# Fitting a nanobody to a polyketide cyclase

A phenylalanine sits among leucines on a helical stretch of our target, a polyketide cyclase from an Actinomycetota bacterium. Nearby strands and loops mix further hydrophobic residues with lysines and arginines. The starting nanobody meets this surface with its three binding loops, CDR1, CDR2 and CDR3.

Target: MIHVSRTITVPMARDAAFAQVARFGRASEWDPGLVESRQETPGEPGLGTVFPIVAEFRGKRTPMTYEITEWEPTTRMVIEGTGEKAFARDEIIFRDAQGGGCEITYTAALGMKGALKLAEPFLKGTFNHMGDEAVAGLARWLGAGSPAA

Starting nanobody: DVQLVESGGGSVQAGGSLRLSCAASGKLSSGWIAGWFRQAPGKEREGVAAGLIGSDSTYYADSVKGRFTVSLDNAENTVYLQMNSLKPEDTALYYCAAVNVNGIVGFDNDDFPYWGQGTQVTVSS

Backbone model:
């Protein structure tokens, strides 16, 4: 498994940040590695909510289906993705930050299925870079680039 | 460029053995993954077994672990699949495939740009 973990601080209260990230059907708005995302399960996001997503890696589009599998409002969620040849597990932890914002720790684990497991060591650097870009996109989407008041 | 030619397929009774061969037209050096896929009628193509050239690292699908063995003969530039304790469920068209790890662009079957034509394996009950 390849792990990427980053912590960011955003200018939102913890419960607001949690609610925004839970709308994972909007993930393509902030993660540059995703070209499509939507919420399939009707209603407010929660345990069992399903999100069809299309990732793009080196020009290749790869469908993935994500589902919220652990749900601890407003502090923690786990969203697991499954595709034909890969799987992912995103653990997202929310803590109050000094000054009224929120600290978000996003830990993504990516695993390849089948023979492509043999390639994981050669792809680690690329996936770390993609994870850095995704987390930077999340910070901007949640307003972290705004001037502090 | 790599060209791959499979051989060794055929019909066998359940419990029997077959050895598949995949002759490569040279140049499977360190950093190549070479292995075997199969496709049964009406089913998706699946990875069966593979090895990383230049290391002892191997992959086996759970359905074949302990029954199938992948190996490489460097002198012959040939990848083998030894299939023992064959079951009717192993009936499929078997393909040899290869990819250089630096050429991987996605997480699906399209990541293997080099494929053989396939060899049929039929296991009778």
């Amino acid at each position: 498994m390849i792990h990427v973990s980053r912590t960011i601080t955003v200018p939102m209260a913890r419960d607001a940040a949690f609610a925004q990230v839970a709308r994972f059907g909007r993930a393509s708005e902030w993660d540059p590695g995703l070209v499509e995302s939507r919420q399939e399960t009707p209603g407010e996001p929660g345990l069992g909510t399903v999100f069809p997503i299309v990732a793009e890696f080196r020009g290749k589009r790869t469908p993935m289906t994500y589902e919220i599998t652990e749900w601890e409002p407003t502090t923690r969620m786990v969203i697991e993705g499954t595709g034909e040849k890969a799987f992912a597990r995103d653990e997202i932890i929310f803590r109050d930050a000094q000054g009224g914002g929120c600290e978000i720790t996003y830990t993504a684990a990516l695993g390849m299925k089948g023979a492509l497991k043999l390639a994981e060591p050669f792809l680690k650097g690329t996936f770390n870079h993609m994870g850095d870009e995704a987390v930077a996109g999340l910070a901007r989407w949640l307003g972290a680039g705004s001037p502090a008041a | 460029d790599v060209q791959l030619v499979e051989s060794g397929g055929g019909s066998v009774q359940a419990g029997g053995s077959l050895r598949l061969s995949c002759a490569a037209s040279g140049k499977l050096s360190s950093g190549w993954i070479a292995g075997w896929f199969r496709q049964a009628p009406g089913k998706e193509r699946e990875g069966v077994a593979a090895g990383l050239i230049g290391s002892d690292s191997t992959y086996y699908a759970d359905s074949v672990k302990g029954r199938f063995t992948v190996s490489l003969d460097n002198a012959e530039n040939t990848v083998y699949l030894q299939m023992n304790s064959l079951k009717p469920e192993d009936t499929a068209l078997y393909y040899c495939a290869a990819v250089n790890v630096n050429g991987i662009v996605g997480f699906d079957n399209d990541d293997f740009p080099y494929w053989g034509q396939g060899t049929q394996v039929t296991v009778s009950s």

Every structure and effect on binding here is computed, not measured. Residues are numbered sequentially along each chain, without an antibody numbering scheme. Each mutant is compared with the parent sequence, the best design so far, and its substitutions carry forward only if predicted affinity is higher.

## G106R

The nanobody's G106, in CDR3, grazes target F57 and K60. With arginine, predicted affinity is about the same. R106 rests against F57 and makes a backbone hydrogen bond to target T62, to no evident benefit.

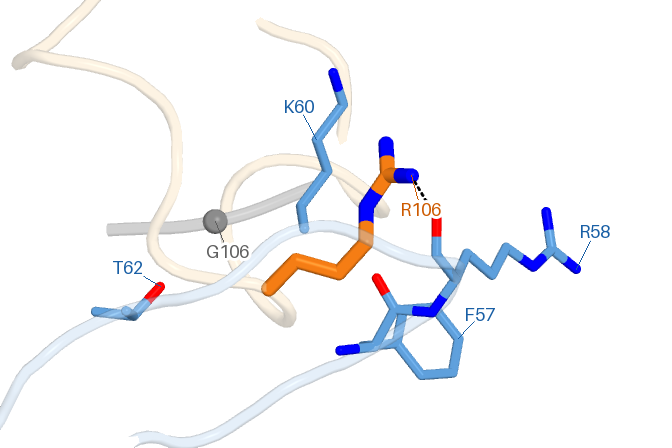
G106R, with the old residue in gray, the new in orange, and target F57, R58, K60 and T62 in blue. Dashes in these pictures mark polar contacts in a single prediction; the discussion ignores those that don't recur across predictions.

## I104L and F107H

In CDR3, I104 contacts target L116 and L123, while F107 contacts target T62, A86, M112 and F127. Substituting both leaves predicted affinity essentially unchanged. The nanobody shifts: L104 adds target A119, and H107 only skims target R61 and E84. New contacts from nanobody V101, V105 and D111 may offset the lost packing.

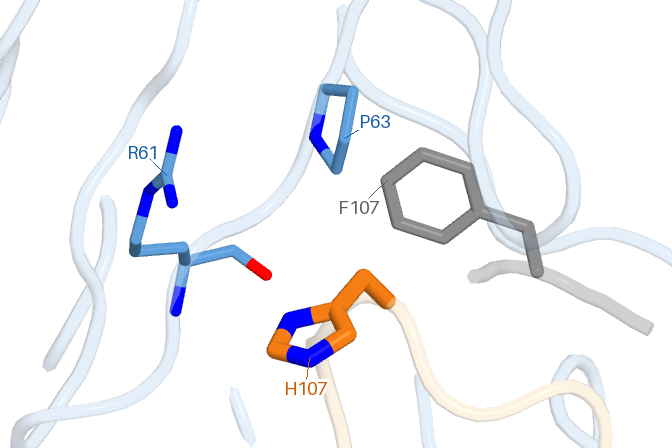
F107H near target R61 and P63, with the old binder overlaid on the new pose.

## N109D

CDR3's N109 lightly touches target K85. Aspartate gives higher predicted affinity, and N109D joins the parent sequence. D109 forms a salt bridge with target K60, so the gain probably comes from pairing opposite charges.

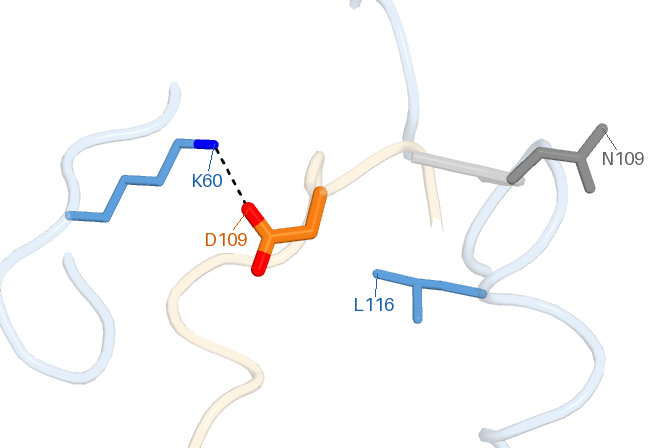
N109D near target K60 and L116, with the old binder overlaid on the new pose.

## I104D

Nanobody I104 lies against target L116 and L123, with a backbone hydrogen bond to target R58. Predicted affinity is lower with aspartate. D104 merely brushes target K60, and nanobody V105 loses R58. A charged group likely suits the leucines poorly.

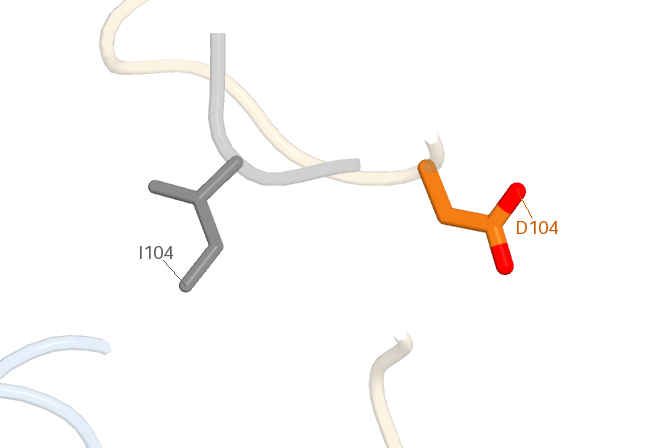
I104D, with the old binder overlaid on the new pose.

## N102R

N102 in CDR3 has only glancing contact with target R58. Arginine makes little difference to predicted affinity. It remains just as peripheral, which may explain why, although nanobody D110 gains a hydrogen bond with target A115, backbone to backbone.

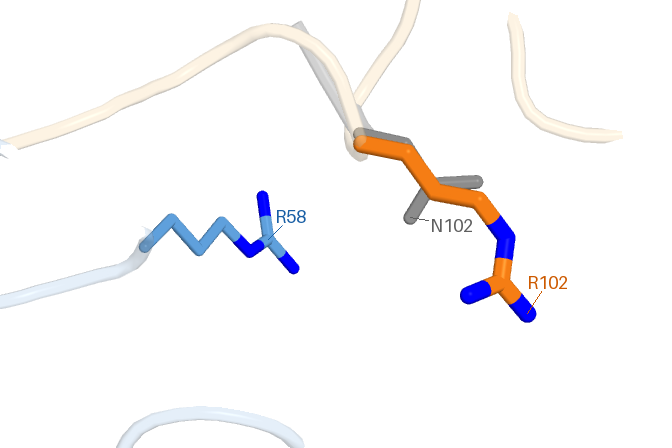
N102R beside target R58.

## D109R and F112W

Nanobody D109 pairs with target K60, and F112, also in CDR3, covers target A115, L116 and L118. This mutant has lower predicted affinity. W112 adds target A119 and a hydrogen bond to A115's backbone, but the salt bridge disappears, as do hydrogen bonds to target R58. Placing arginine near lysines is a plausible cause, though neither substitution is tested alone.

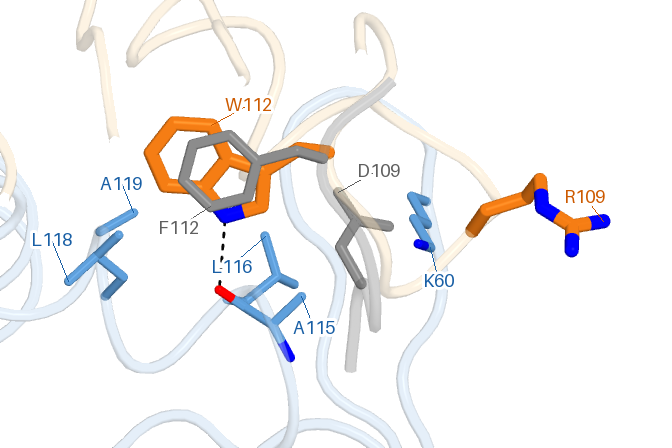
F112W and D109R with target K60, A115, L116, L118 and A119.

## F107Y

Nanobody F107 now sits against target F57 and F127. Adding tyrosine's hydroxyl lowers predicted affinity. Y107 leaves both rings and scarcely reaches target K60 and K85, suggesting that the hydrophobic patch accommodates the hydroxyl badly.

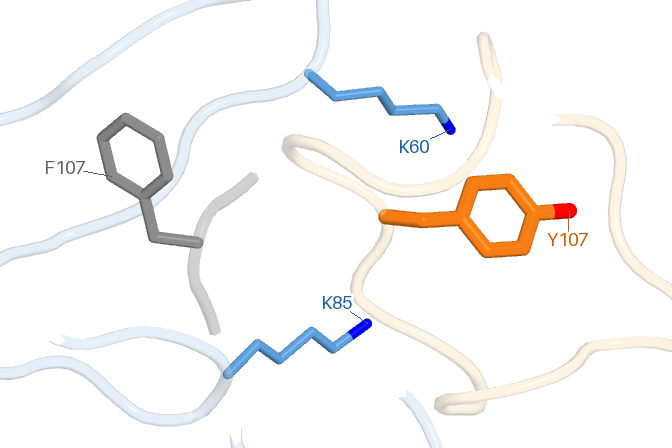
F107Y near target K60 and K85, with the old binder overlaid on the new pose.

## T58Q

In CDR2, T58 just reaches target F122. Predicted affinity holds steady with glutamine. Q58 makes equally faint contact, so this position probably contributes little.

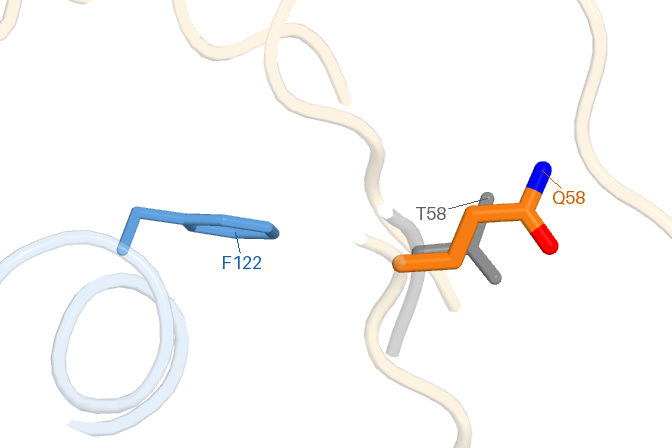
T58Q beside target F122.

## D111M

CDR3's D111 skims target A115 and L116. With methionine, predicted affinity is lower. M111 settles against L116, but nanobody A50, S57 and Y59 all lose their packing with target F122, which may outweigh the local gain.

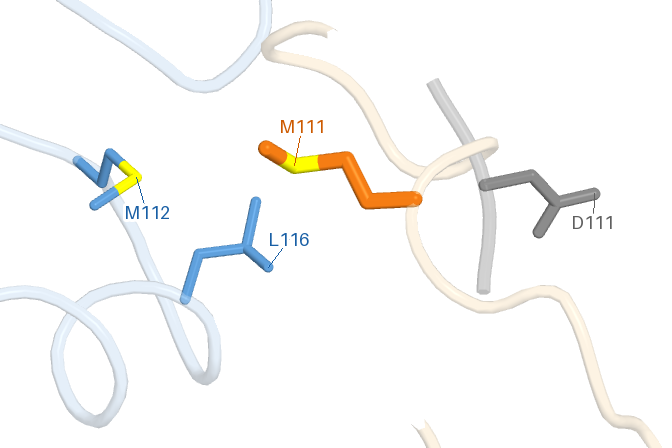
D111M near target M112 and L116, with the old binder overlaid on the new pose.

## G103D and V105F

Within CDR3, G103 has no lasting target contact, and V105 leans on target R58. Predicted affinity is higher for the pair, and both enter the parent sequence.

The pose shifts, and F105 meets target F57, M112 and F127, while nanobody F107 gives up F57. D103 still lacks a steady partner. The larger ring plausibly fills the hydrophobic patch better, but the two effects cannot be separated.

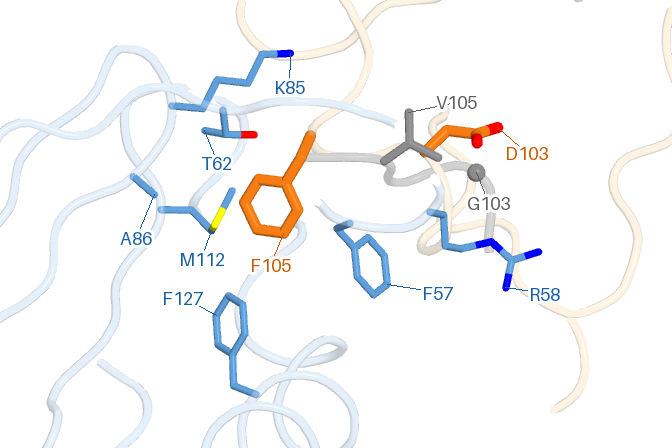
V105F and G103D with target residues including F57, M112 and F127.

## F112L

Nanobody F112 spans target A115, L116 and L118. Leucine brings lower predicted affinity. It only grazes L116, and nanobody Y59, I104 and F105 each lose packing too, so the ring may help seat the wider interface.

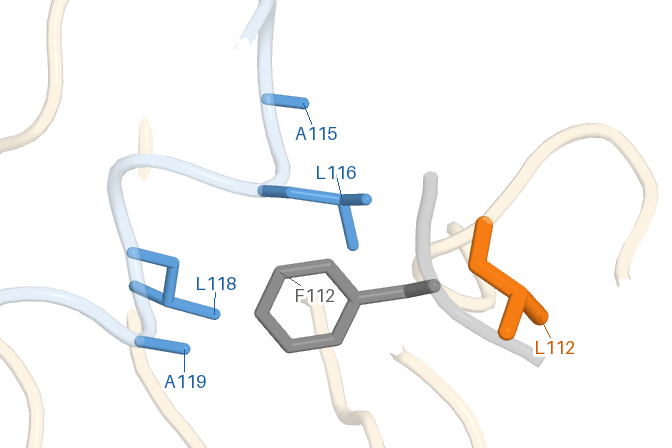
F112L with target A115, L116, L118 and A119.

## G106A

Nanobody G106 is in marginal contact with target K60. The alanine mutant roughly matches the parent sequence in predicted affinity. A106 rests on K60, but as with arginine here, added contact brings no clear reward.

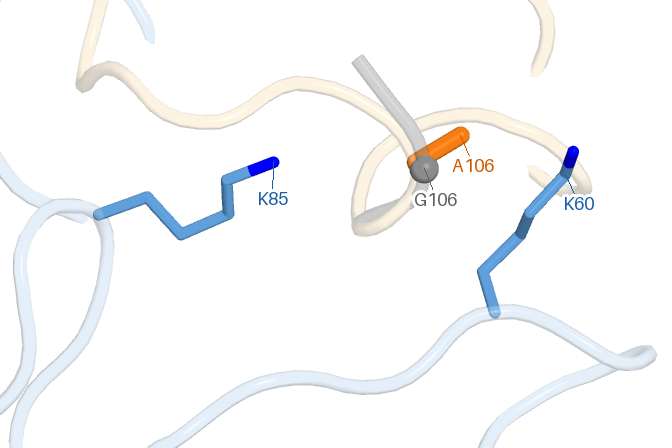
G106A near target K60 and K85.

## Y59G

CDR2's Y59 lies across target L118, P121 and F122. Removing its side chain lowers predicted affinity. G59 hardly reaches F122, and nanobody F112 loses L118. Reduced coverage of the helix is the likely cost.

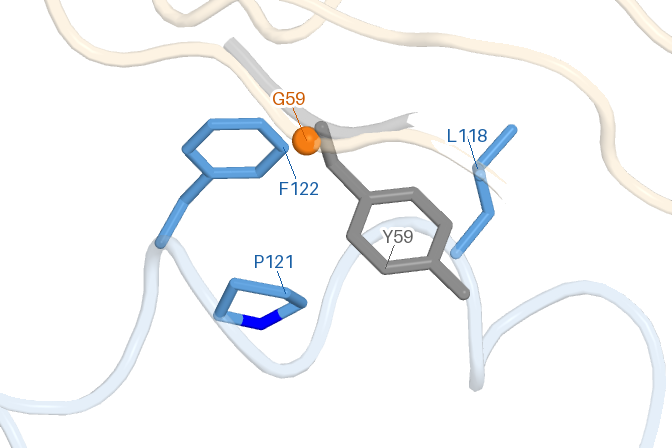
Y59G with target L118, P121 and F122.

## I104Y

Tyrosine replaces nanobody I104, which nestles against target L116 and L123. Predicted affinity is far lower. Y104 keeps only L116, the pose moves, and nanobody N102, F105 and F112 lose contacts. The ring is probably too bulky for this spot.

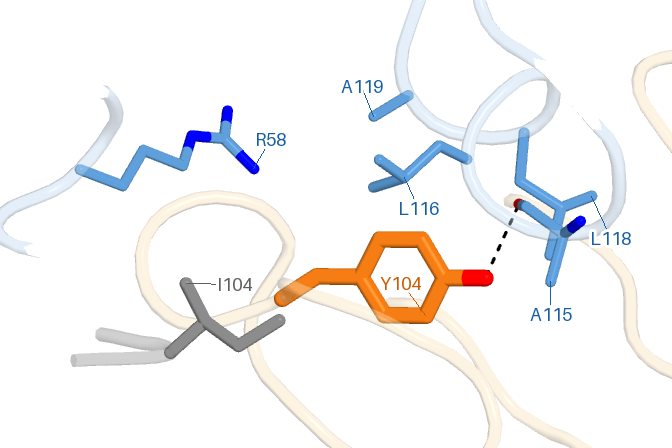
I104Y near target R58, A115, L116, L118 and A119, with the old binder overlaid on the new pose.

## F107H

In the current parent sequence, nanobody F107 has no consistent target contact. Histidine yields higher predicted affinity and is kept. H107 makes a backbone hydrogen bond to target K85, while nanobody F105 trades target F127 for T62 and K85. With F105 occupying the hydrophobic patch, a more polar residue may now suit position 107. Earlier, alongside I104L, the same substitution removed a well-packed ring.

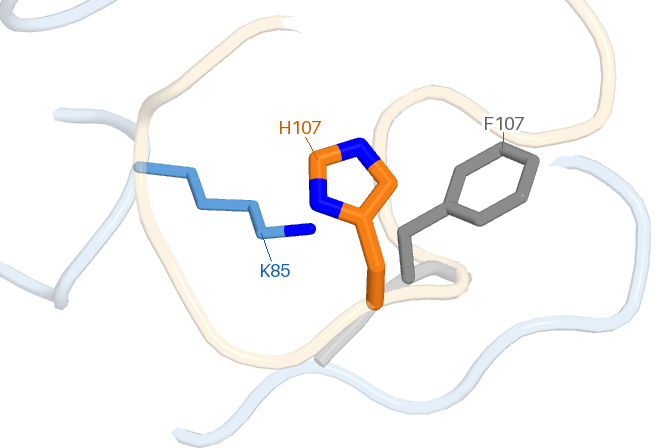
F107H beside target K85.

## I104T

Nanobody I104 contacts target L116 and L123 and now has a backbone hydrogen bond to target K85. Threonine leaves predicted affinity much lower. Of those partners, only L123 remains. The smaller, more polar side chain seems unable to span both leucines.

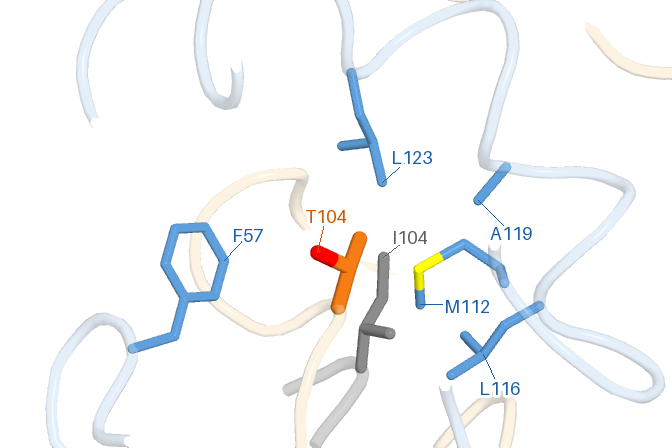
I104T with target F57, M112, L116, A119 and L123.

## N102D

Nanobody N102 now rests on and hydrogen-bonds to target R58, with a backbone hydrogen bond to target K60. Predicted affinity is similar with aspartate. D102 keeps the backbone bond and forms a salt bridge with R58, perhaps exchanging one interaction for another of equal worth.

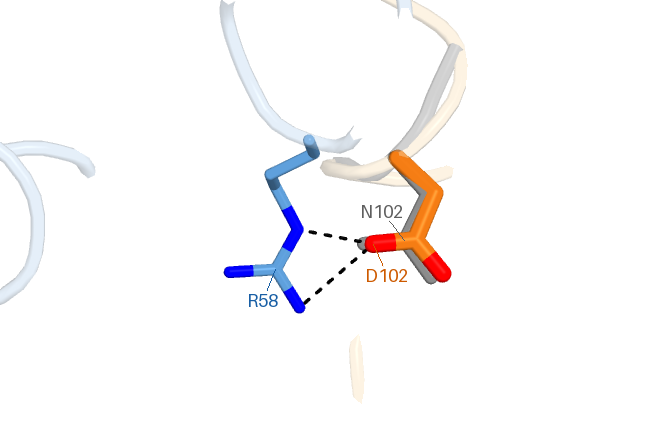
N102D beside target R58.

## S57W and H107Q

CDR2's S57 touches target F122, and nanobody H107 has its backbone bond to target K85. Together, these substitutions lower predicted affinity. W57 finds no partner beyond F122, Q107 loses the bond, and packing rearranges around nanobody I104 and F105. The disturbed CDR3 may be responsible, but either substitution could contribute.

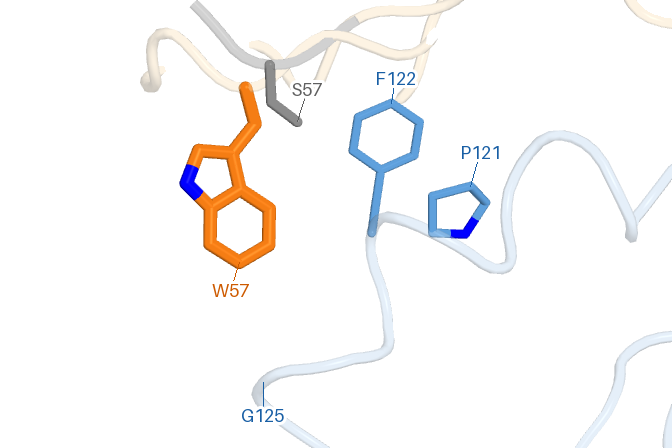
S57W with target P121, F122 and G125.

## The resulting nanobody

The best design carries G103D, V105F, F107H and N109D. Its predicted affinity is far higher than the starting nanobody's, and confidence in the modelled interface is moderate.

Final sequence: DVQLVESGGGSVQAGGSLRLSCAASGKLSSGWIAGWFRQAPGKEREGVAAGLIGSDSTYYADSVKGRFTVSLDNAENTVYLQMNSLKPEDTALYYCAAVNVNDIFGHDDDDFPYWGQGTQVTVSS

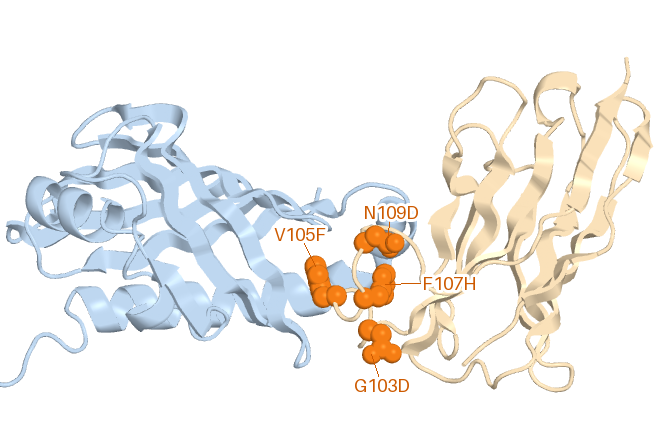
The final complex, with the target pale blue, the nanobody pale orange and the substituted side chains as orange spheres.

## What this target wants from a binder

The predictions favor hydrophobic coverage of the target's helical surface. Nanobody Y59 covers target L118, P121 and F122, while nanobody F112 covers target A115, L116 and L118. Both positions appear to need a large aromatic side chain. Position 104 prefers a medium-sized aliphatic one against target L116 and L123: isoleucine serves, and leucine is tolerated in a double mutant.

The patch around target F57 and M112 seems to want a phenylalanine, finally supplied by nanobody F105. With that in place, histidine is favored at 107. Negative charge appears to suit the area around target K60, although the pairing changes: in the final model, nanobody D103 holds that salt bridge, while D109 makes a backbone hydrogen bond to target K85.

The predictions argue against shrinking the nanobody's aromatics at 59 and 112, putting polar or bulky residues at 104, and sacrificing contact with target F122 for a local gain. Positive charge at nanobody position 109 is probably best avoided too.